Designing a nanobody against a cupin from the FCB group

Target cupin sequence: MSATRAFASHARDANWVVGLRPCFEYRDLGIKGATDGKVLVQVIRANQTCDGPMGYHSHILDFQMTYMLKGSALIDFEEVGQVRVEAGDAWYQPRGVKHEVLEYSDDFEVIEIAMPAEFPTVDEER

Starting nanobody, numbered sequentially along the chain: QVQLQESGGGLVQAGGSLRLSCAASGNTDIISKMGWYRQAPGKEREFVAAINTRRITFYADSVKGRFTISRDNAKNTVYLQMNSLKPEDTAVYYCASGNLDYWGQGTQVTVSS

Co-folded model of the target and the binder:
Amino acid sequence: MSATRAFASHARDANWVVGLRPCFEYRDLGIKGATDGKVLVQVIRANQTCDGPMGYHSHILDFQMTYMLKGSALIDFEEVGQVRVEAGDAWYQPRGVKHEVLEYSDDFEVIEIAMPAEFPTVDEER
Amino acid sequence: QVQLQESGGGLVQAGGSLRLSCAASGNTDIISKMGWYRQAPGKEREFVAAINTRRITFYADSVKGRFTISRDNAKNTVYLQMNSLKPEDTAVYYCASGNLDYWGQGTQVTVSS
Repeated sequence: MSATRAFASHARDANWVVGLRPCFEYRDLGIKGATDGKVLVQVIRANQTCDGPMGYHSHILDFQMTYMLKGSALIDFEEVGQVRVEAGDAWYQPRGVKHEVLEYSDDFEVIEIAMPAEFPTVDEER
Repeated sequence: QVQLQESGGGLVQAGGSLRLSCAASGNTDIISKMGWYRQAPGKEREFVAAINTRRITFYADSVKGRFTISRDNAKNTVYLQMNSLKPEDTAVYYCASGNLDYWGQGTQVTVSS
């Protein structure tokens, strides 16, 4: 794909993929491809059929933020503690911060931005 | 760059068992979750099972109780033990990792009645 051509990703054409943590579905917005792996931008929504823990983990990356489009969540961040976020809220996750989503609403939907687009995830012990 | 290699597919009678393996090589330090998807002819690819490095597992409802995922972290290899196979399990099985950036080429599983 040419990195210099503008495009739109229309919601009506979204392709939602159930992830390896199948509680969530992922919609790629085309930004990883357009930026040749520099930036990941994806929408993540609840797939209302998942039970069990989300997993305490961290990411080895340069930048990550998340913006809540719908619903709510309770997130446990290392050194910060539990933070409740709702639609319209955003949060920043620095490199290596350990965290876990403890609760999320059935209508949970976020946009996630990360740099680079591919990065290690480390499963952590509490 | 990660490469995923599946093995263990084949033809089996209904009620039988197969064990799939997926070995990861290359820059494997970026791998946490690994898992399996499958795609039957004329259908969309669907999630089957996943496991992370601390062995937290997830299963699709259609395979719970029949399939078991496991992993050997030292070998960066995951296994899918498939028991009580049904004709409906016939599909190409794909190994996937990470944020679904890496996929194997697939291995055919055919369950005959």

All structures and effects on binding described here are computed predictions, not measurements.

1. Problem: In the starting nanobody, Lys33 rests against target Leu20, while Arg54 lies along target residues 123 to 125 and forms a salt bridge with Glu125. What happens with methionine in place of Lys33 and serine in place of Arg54? Solution: Predicted affinity rises, and this candidate becomes the parent for further edits. Met33 contacts target Leu20 and Arg21, while Ser54 only grazes Asp123. An uncharged chain beside the leucine may outweigh the lost salt bridge, though neither edit is tested alone.

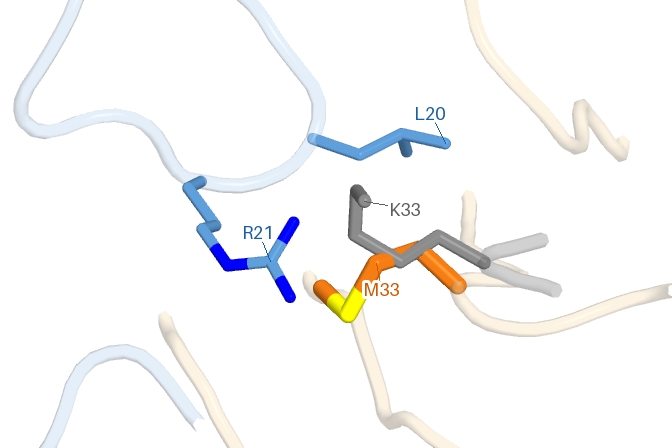
Methionine in place of Lys33 near target Leu20 and Arg21, with the old side chain gray, the new one orange and target residues blue. Only one of the repeated predictions is pictured each time, with dashes for its possible hydrogen bonds; some don't hold up in repeat predictions, and the text doesn't count them.

2. Problem: The parent's Ser32 touches target Thr121 and hydrogen-bonds to Asp123, and Met33 meets target Leu20 and Arg21. How do asparagine in place of Ser32 and isoleucine in place of Met33 fare? Solution: Predicted affinity falls sharply. Asn32 adds a hydrogen bond to the target backbone, but Ile33 loses target Arg21, and binder Phe58 loses target Cys50 and Met54. Branched isoleucine may fit less well than flexible methionine.

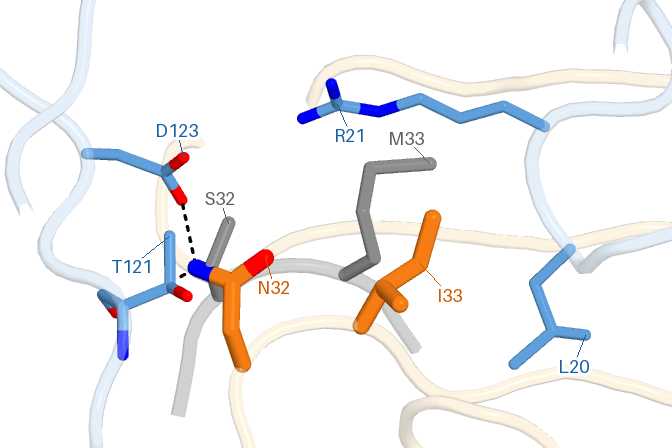
Asparagine in place of Ser32 and isoleucine in place of Met33, with target Leu20, Arg21, Thr121 and Asp123.

3. Problem: Binder Ile30 contacts target Pro120, and Ser54 scarcely reaches target Asp123. What follows from leucine in place of Ile30 and isoleucine in place of Ser54? Solution: Predicted affinity rises, and both edits pass into the new parent. Leu30 spans target Glu118, Phe119 and Pro120, while Ile54 lies against target Asp123 and Glu125. Broader packing along this stretch probably helps.

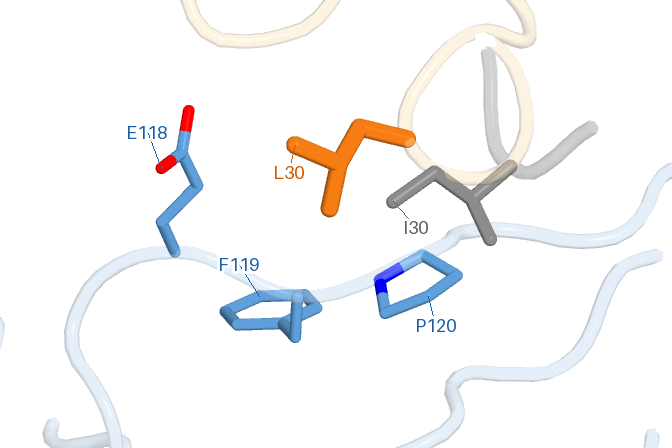
Leucine in place of Ile30 by target Glu118, Phe119 and Pro120, with the old binder overlaid on the new pose.

4. Problem: Binder Ile31 grazes target Thr121, while Phe58 nestles among target Arg21, Pro22, Cys50 and Met54. What do phenylalanine in place of Ile31 and threonine in place of Phe58 do? Solution: They bring a large fall in predicted affinity. Phe31 stays peripheral, and Thr58 keeps only target Pro22, suggesting that a small polar side chain cannot fill the ring's space.

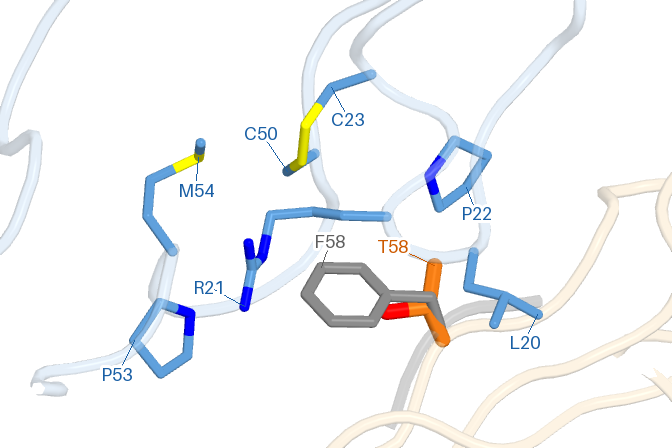
Threonine in place of Phe58, with target Arg21, Pro22, Cys50 and Met54.

5. Problem: Binder Leu30 covers target Glu118 through Pro120, and Thr53 hydrogen-bonds to target Asp123 through backbone and side chain. What about isoleucine in place of Leu30 and serine in place of Thr53? Solution: Predicted affinity falls steeply. Ser53 keeps those bonds, but Ile30 misses target Phe119, and binder Phe58 loses target Met54. Side-chain shape may matter even when the chemistry is conserved.

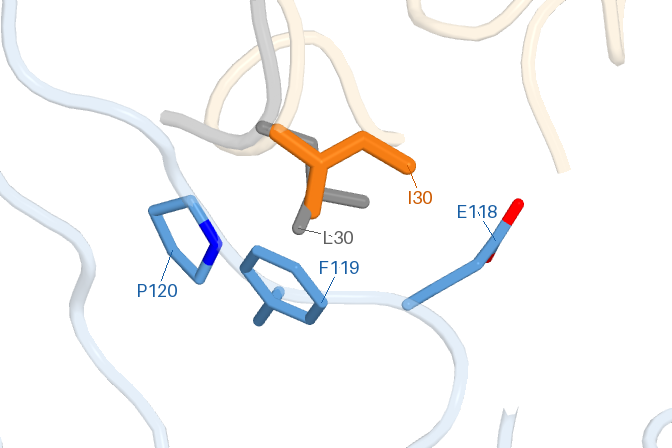
Isoleucine in place of Leu30, with target Glu118, Phe119 and Pro120.

6. Problem: Binder Ser32 sits by target Thr121 and Asp123, and Ile54 by target Asp123 and Glu125. How does a candidate fare with arginine in place of Ser32 and phenylalanine in place of Ile54? Solution: Predicted affinity falls far below the parent's. No reliable pose emerges, so crowding by the larger residues is only a guess.

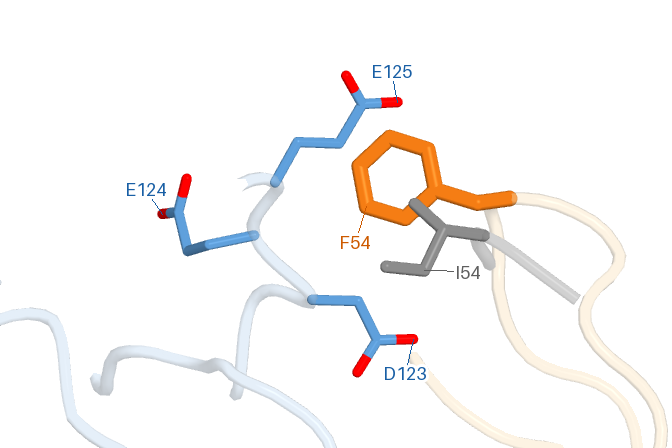
Phenylalanine in place of Ile54, with target Asp123, Glu124 and Glu125.

7. Problem: Binder Ile31 and Ser97 only brush target Thr121 and Leu20, respectively. What comes of leucine in place of Ile31 and phenylalanine in place of Ser97? Solution: Predicted affinity falls heavily. Both new residues remain marginal to the interface, and the contacts do not explain the loss.

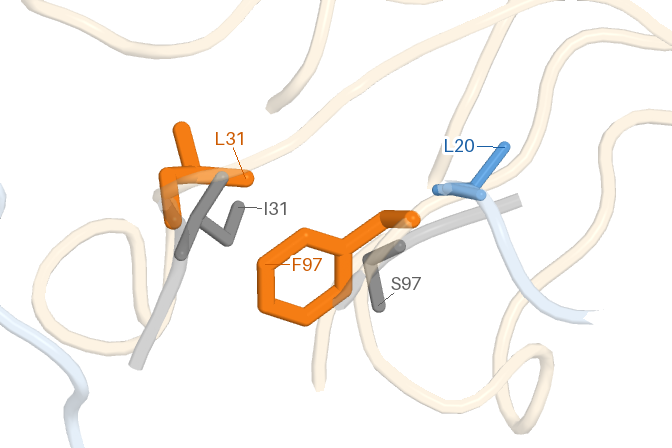
Leucine in place of Ile31 and phenylalanine in place of Ser97, with target Leu20.

8. Problem: Binder Ser32 hydrogen-bonds to target Asp123, and Asp101 forms a salt bridge with target Lys32 near the like-charged Glu118. What happens with asparagine in place of Ser32 and glutamate in place of Asp101? Solution: Predicted affinity falls. The same contacts persist, leaving the cause unclear, although both replacements need more room.

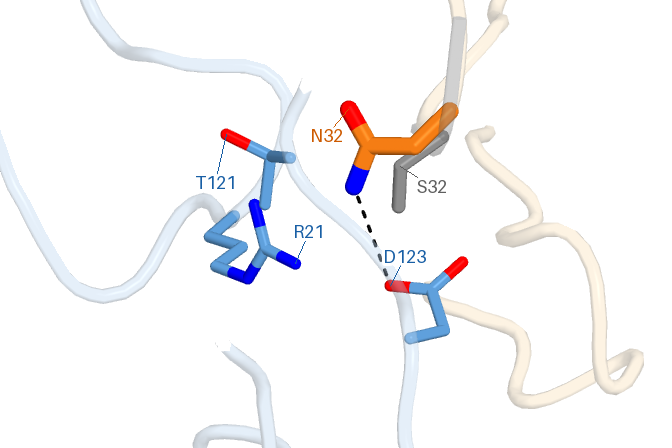
Asparagine in place of Ser32, with target Arg21, Thr121 and Asp123.

9. Problem: Binder Thr53 hydrogen-bonds to target Asp123, and Phe58 covers the patch around target Pro22. What is the effect of asparagine in place of Thr53 and threonine in place of Phe58? Solution: A steep fall in predicted affinity follows. Asn53 keeps the backbone hydrogen bond but not the side-chain one, Thr58 has no stable contact, and binder Lys64 loses its salt bridge to target Asp51. Either edit could be responsible.

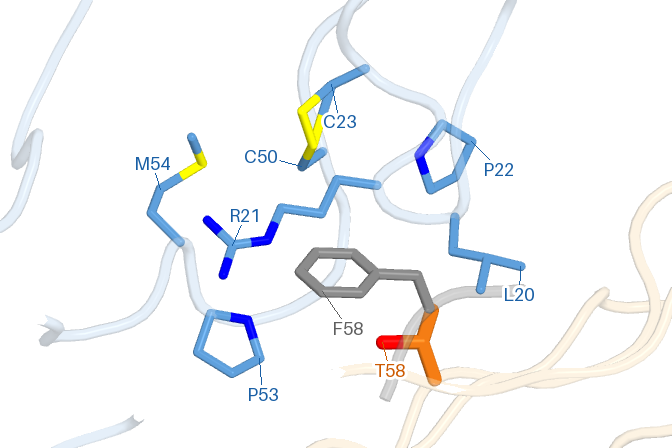
Threonine in place of Phe58, near target Arg21, Pro22, Cys50 and Met54.

10. Problem: Binder Phe58 touches target Arg21, Pro22, Cys50 and Met54, and Asp101 pairs with target Lys32. How do tryptophan in place of Phe58 and tyrosine in place of Asp101 compare? Solution: Predicted affinity falls. Trp58 hydrogen-bonds to the backbone of target Pro53 but retains only Arg21 of the old partners. Tyr101 leans on target Lys32 and Glu118. These contacts apparently cannot repay the lost packing and salt bridge.

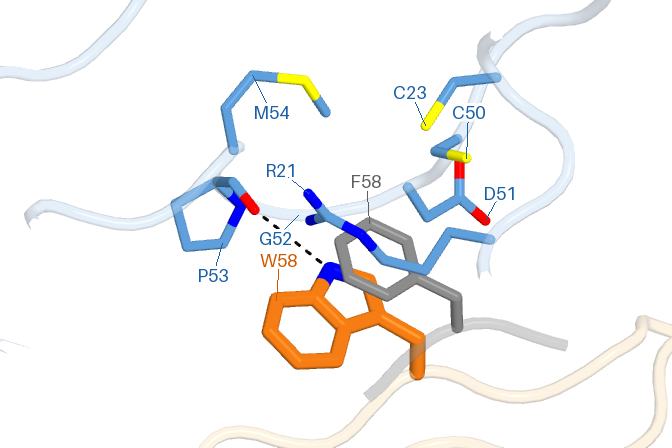
Tryptophan in place of Phe58, with target Arg21, Cys50, Pro53 and Met54.

11. Problem: Binder Ile54 lies against target Asp123 and Glu125, while Asp101 pairs with target Lys32. What about tyrosine in place of Ile54 and isoleucine in place of Asp101? Solution: Predicted affinity falls sharply. The nanobody shifts, bringing Tyr54 to target Lys32, Asp36, Gly37 and Glu118 and leaving Ile101 just brushing target Leu20. Added bulk or the missing salt bridge may unsettle the original pose.

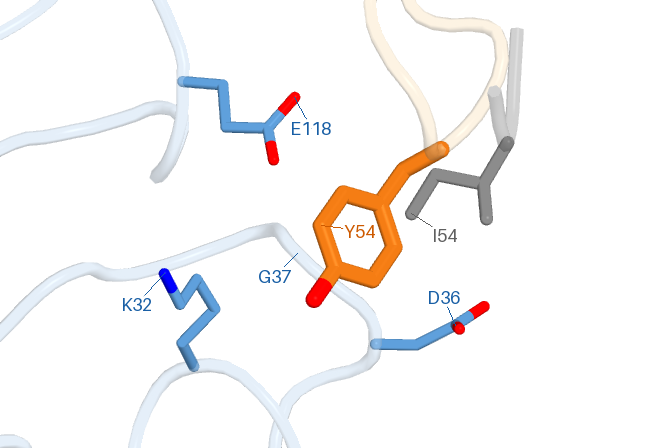
Tyrosine in place of Ile54 by target Lys32, Asp36, Gly37 and Glu118, with the old binder overlaid on the new pose.

12. Problem: Binder Met33 contacts target Leu20 and Arg21, and Ile56 skims target Pro53 and Gly55. What do leucine in place of Met33 and tyrosine in place of Ile56 bring? Solution: Predicted affinity falls. Leu33 keeps both partners and Tyr56 settles onto target Pro53 and Gly55, but binder Phe58 loses target Met54. The new ring may gain contact at its neighbour's expense.

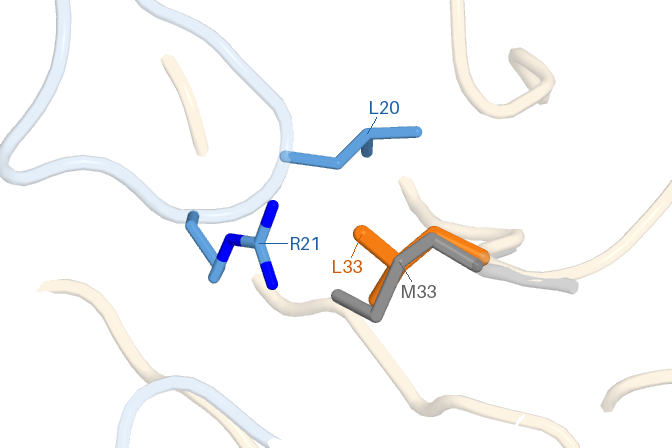
Leucine in place of Met33, with target Leu20 and Arg21.

13. Problem: Binder Leu30 spans target Glu118 through Pro120, and Ile56 hardly meets target Pro53 and Gly55. What follows from histidine in place of Leu30 and tyrosine in place of Ile56? Solution: The fall in predicted affinity is large. Tyr56 packs as in the previous candidate, but His30 holds only target Pro120, suggesting that a polar ring substitutes poorly for leucine.

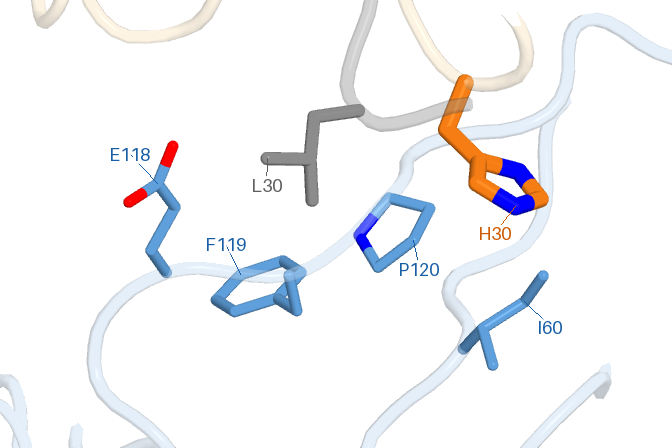
Histidine in place of Leu30, with target Ile60, Glu118, Phe119 and Pro120.

14. Problem: Binder Ser32 and Asn52 both contact target Asp123. How do arginine in place of Ser32 and glutamine in place of Asn52 fare? Solution: Predicted affinity falls a long way. Arg32 forms a salt bridge with target Asp123 but approaches the positive Arg21, while Gln52 hydrogen-bonds to both and to the backbone of target Met54. Repulsion or crowding may outweigh the new bonds.

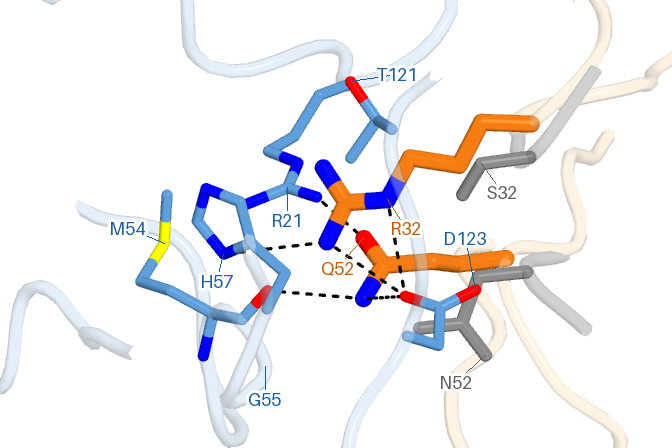
Arginine in place of Ser32 and glutamine in place of Asn52, with target Arg21, Met54, His57 and Asp123.

15. Problem: Binder Ile56 grazes target Pro53 and Gly55, and Leu100 rests on target Leu20. What happens with lysine in place of Ile56 and isoleucine in place of Leu100? Solution: Predicted affinity falls. Lys56 hydrogen-bonds to the backbone of target Pro53, and Ile100 moves to target Val17 and Gly19. Binder Ala96 gains target Leu20 while Phe47 loses it and Phe58 sheds contacts, so the rearranged packing is probably poorer.

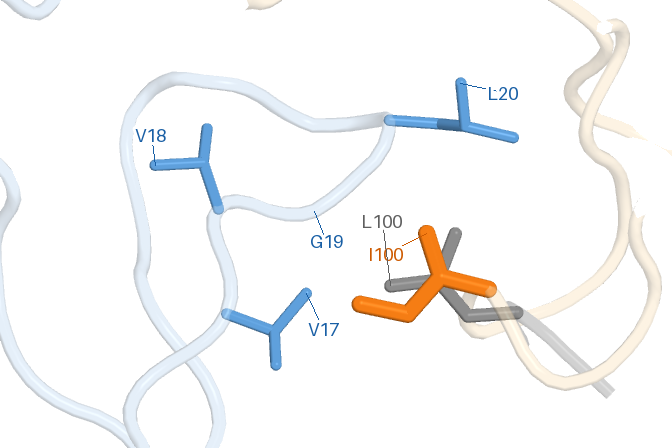
Isoleucine in place of Leu100, with target Val17 through Leu20.

16. Problem: Binder Asp29 scarcely reaches target Pro120, and Asn52 sits against target Asp123. What comes of tyrosine in place of Asp29 and threonine in place of Asn52? Solution: This candidate's predicted affinity falls. Tyr29 lies on target Pro120 and Thr52 keeps Asp123. Binder Phe58 loses target Met54, but the contacts otherwise explain little.

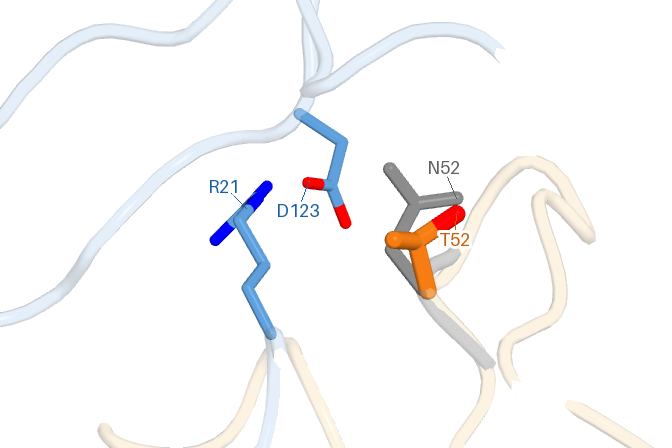
Threonine in place of Asn52, with target Arg21 and Asp123.

17. Problem: Binder Ile56 skims target Pro53 and Gly55, and Phe58 meets target Arg21, Pro22, Cys50 and Met54. What about methionine in place of Ile56 and glutamate in place of Phe58? Solution: Predicted affinity falls steeply. The pose is too uncertain to assign contacts, though a charge plausibly suits this largely nonpolar patch poorly.

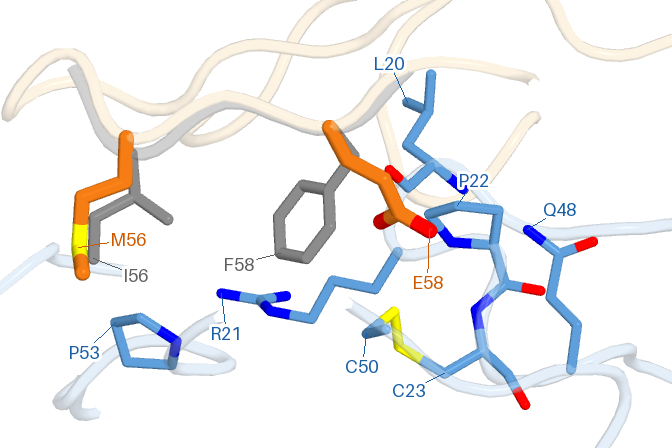
Glutamate in place of Phe58 and methionine in place of Ile56, overlaid on the parent's pose near target Arg21, Pro22, Cys50 and Pro53.

18. Problem: Binder Asp29 brushes target Pro120, and Ser32 hydrogen-bonds to target Asp123. What do arginine in place of Asp29 and aspartate in place of Ser32 do? Solution: Predicted affinity falls sharply. Arg29 stays peripheral, while Asp32 pairs with target Arg21 but faces the negative Asp123. Trading a hydrogen bond for repulsion is a likely cost.

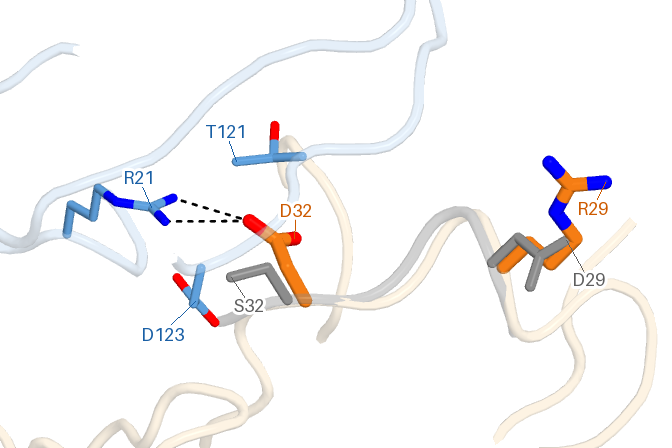
Aspartate in place of Ser32 and arginine in place of Asp29, with target Arg21, Thr121 and Asp123.

19. Problem: Binder Leu30 covers target Glu118 through Pro120, and Ala50 abuts target Leu20. How do isoleucine in place of Leu30 and lysine in place of Ala50 fare? Solution: Predicted affinity falls greatly, and no dependable pose is found. Lysine may be too long and charged to sit beside target Leu20, but Ile30 could also contribute.

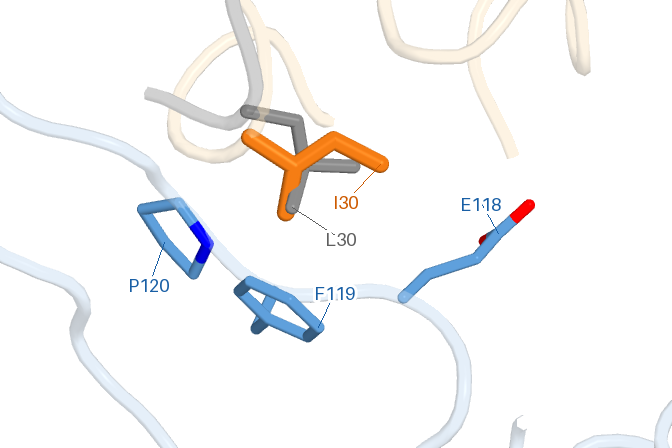
Isoleucine in place of Leu30, near target Glu118, Phe119 and Pro120.

The best design is candidate 3, with predicted affinity far above the start and a confidently modelled interface. It carries leucine in place of Ile30, methionine in place of Lys33 and isoleucine in place of Arg54.

Final sequence: QVQLQESGGGLVQAGGSLRLSCAASGNTDLISMMGWYRQAPGKEREFVAAINTIRITFYADSVKGRFTISRDNAKNTVYLQMNSLKPEDTAVYYCASGNLDYWGQGTQVTVSS

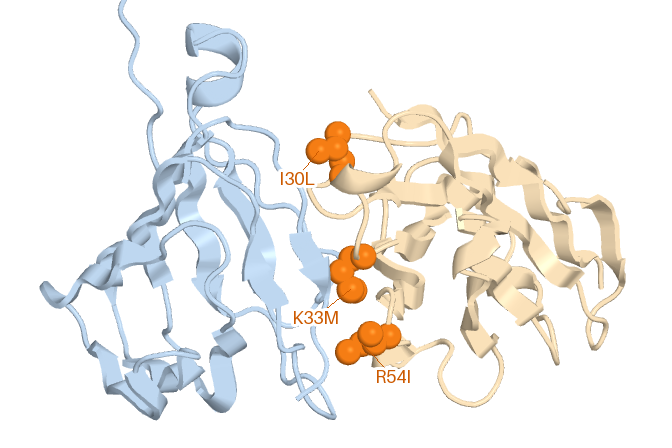
The final complex, with the target pale blue, the binder pale orange and side chains that differ from the start as orange spheres.

Because the edits come in pairs, preferences at single positions are inferences. The predictions favor well-fitted nonpolar side chains: binder Leu30 along target Glu118 through Pro120, Ile54 against target Asp123 and Glu125, and Phe58 among target Arg21, Pro22, Cys50 and Met54. Target Leu20 is surrounded by binder Met33, Phe47, Ala50, Leu100 and Tyr37, the last also hydrogen-bonding to that loop's backbone.

They also favor small hydroxyl side chains at binder positions 32 and 53 to bond with target Asp123, and retain salt bridges from binder Asp101 and Lys64 to target Lys32 and Asp51. On the binder, they disfavor charge or extra bulk at 32, aromatic rings at 54, and replacing Leu30 or Phe58. Extra hydrogen bonds are not expected to help when they cost existing packing.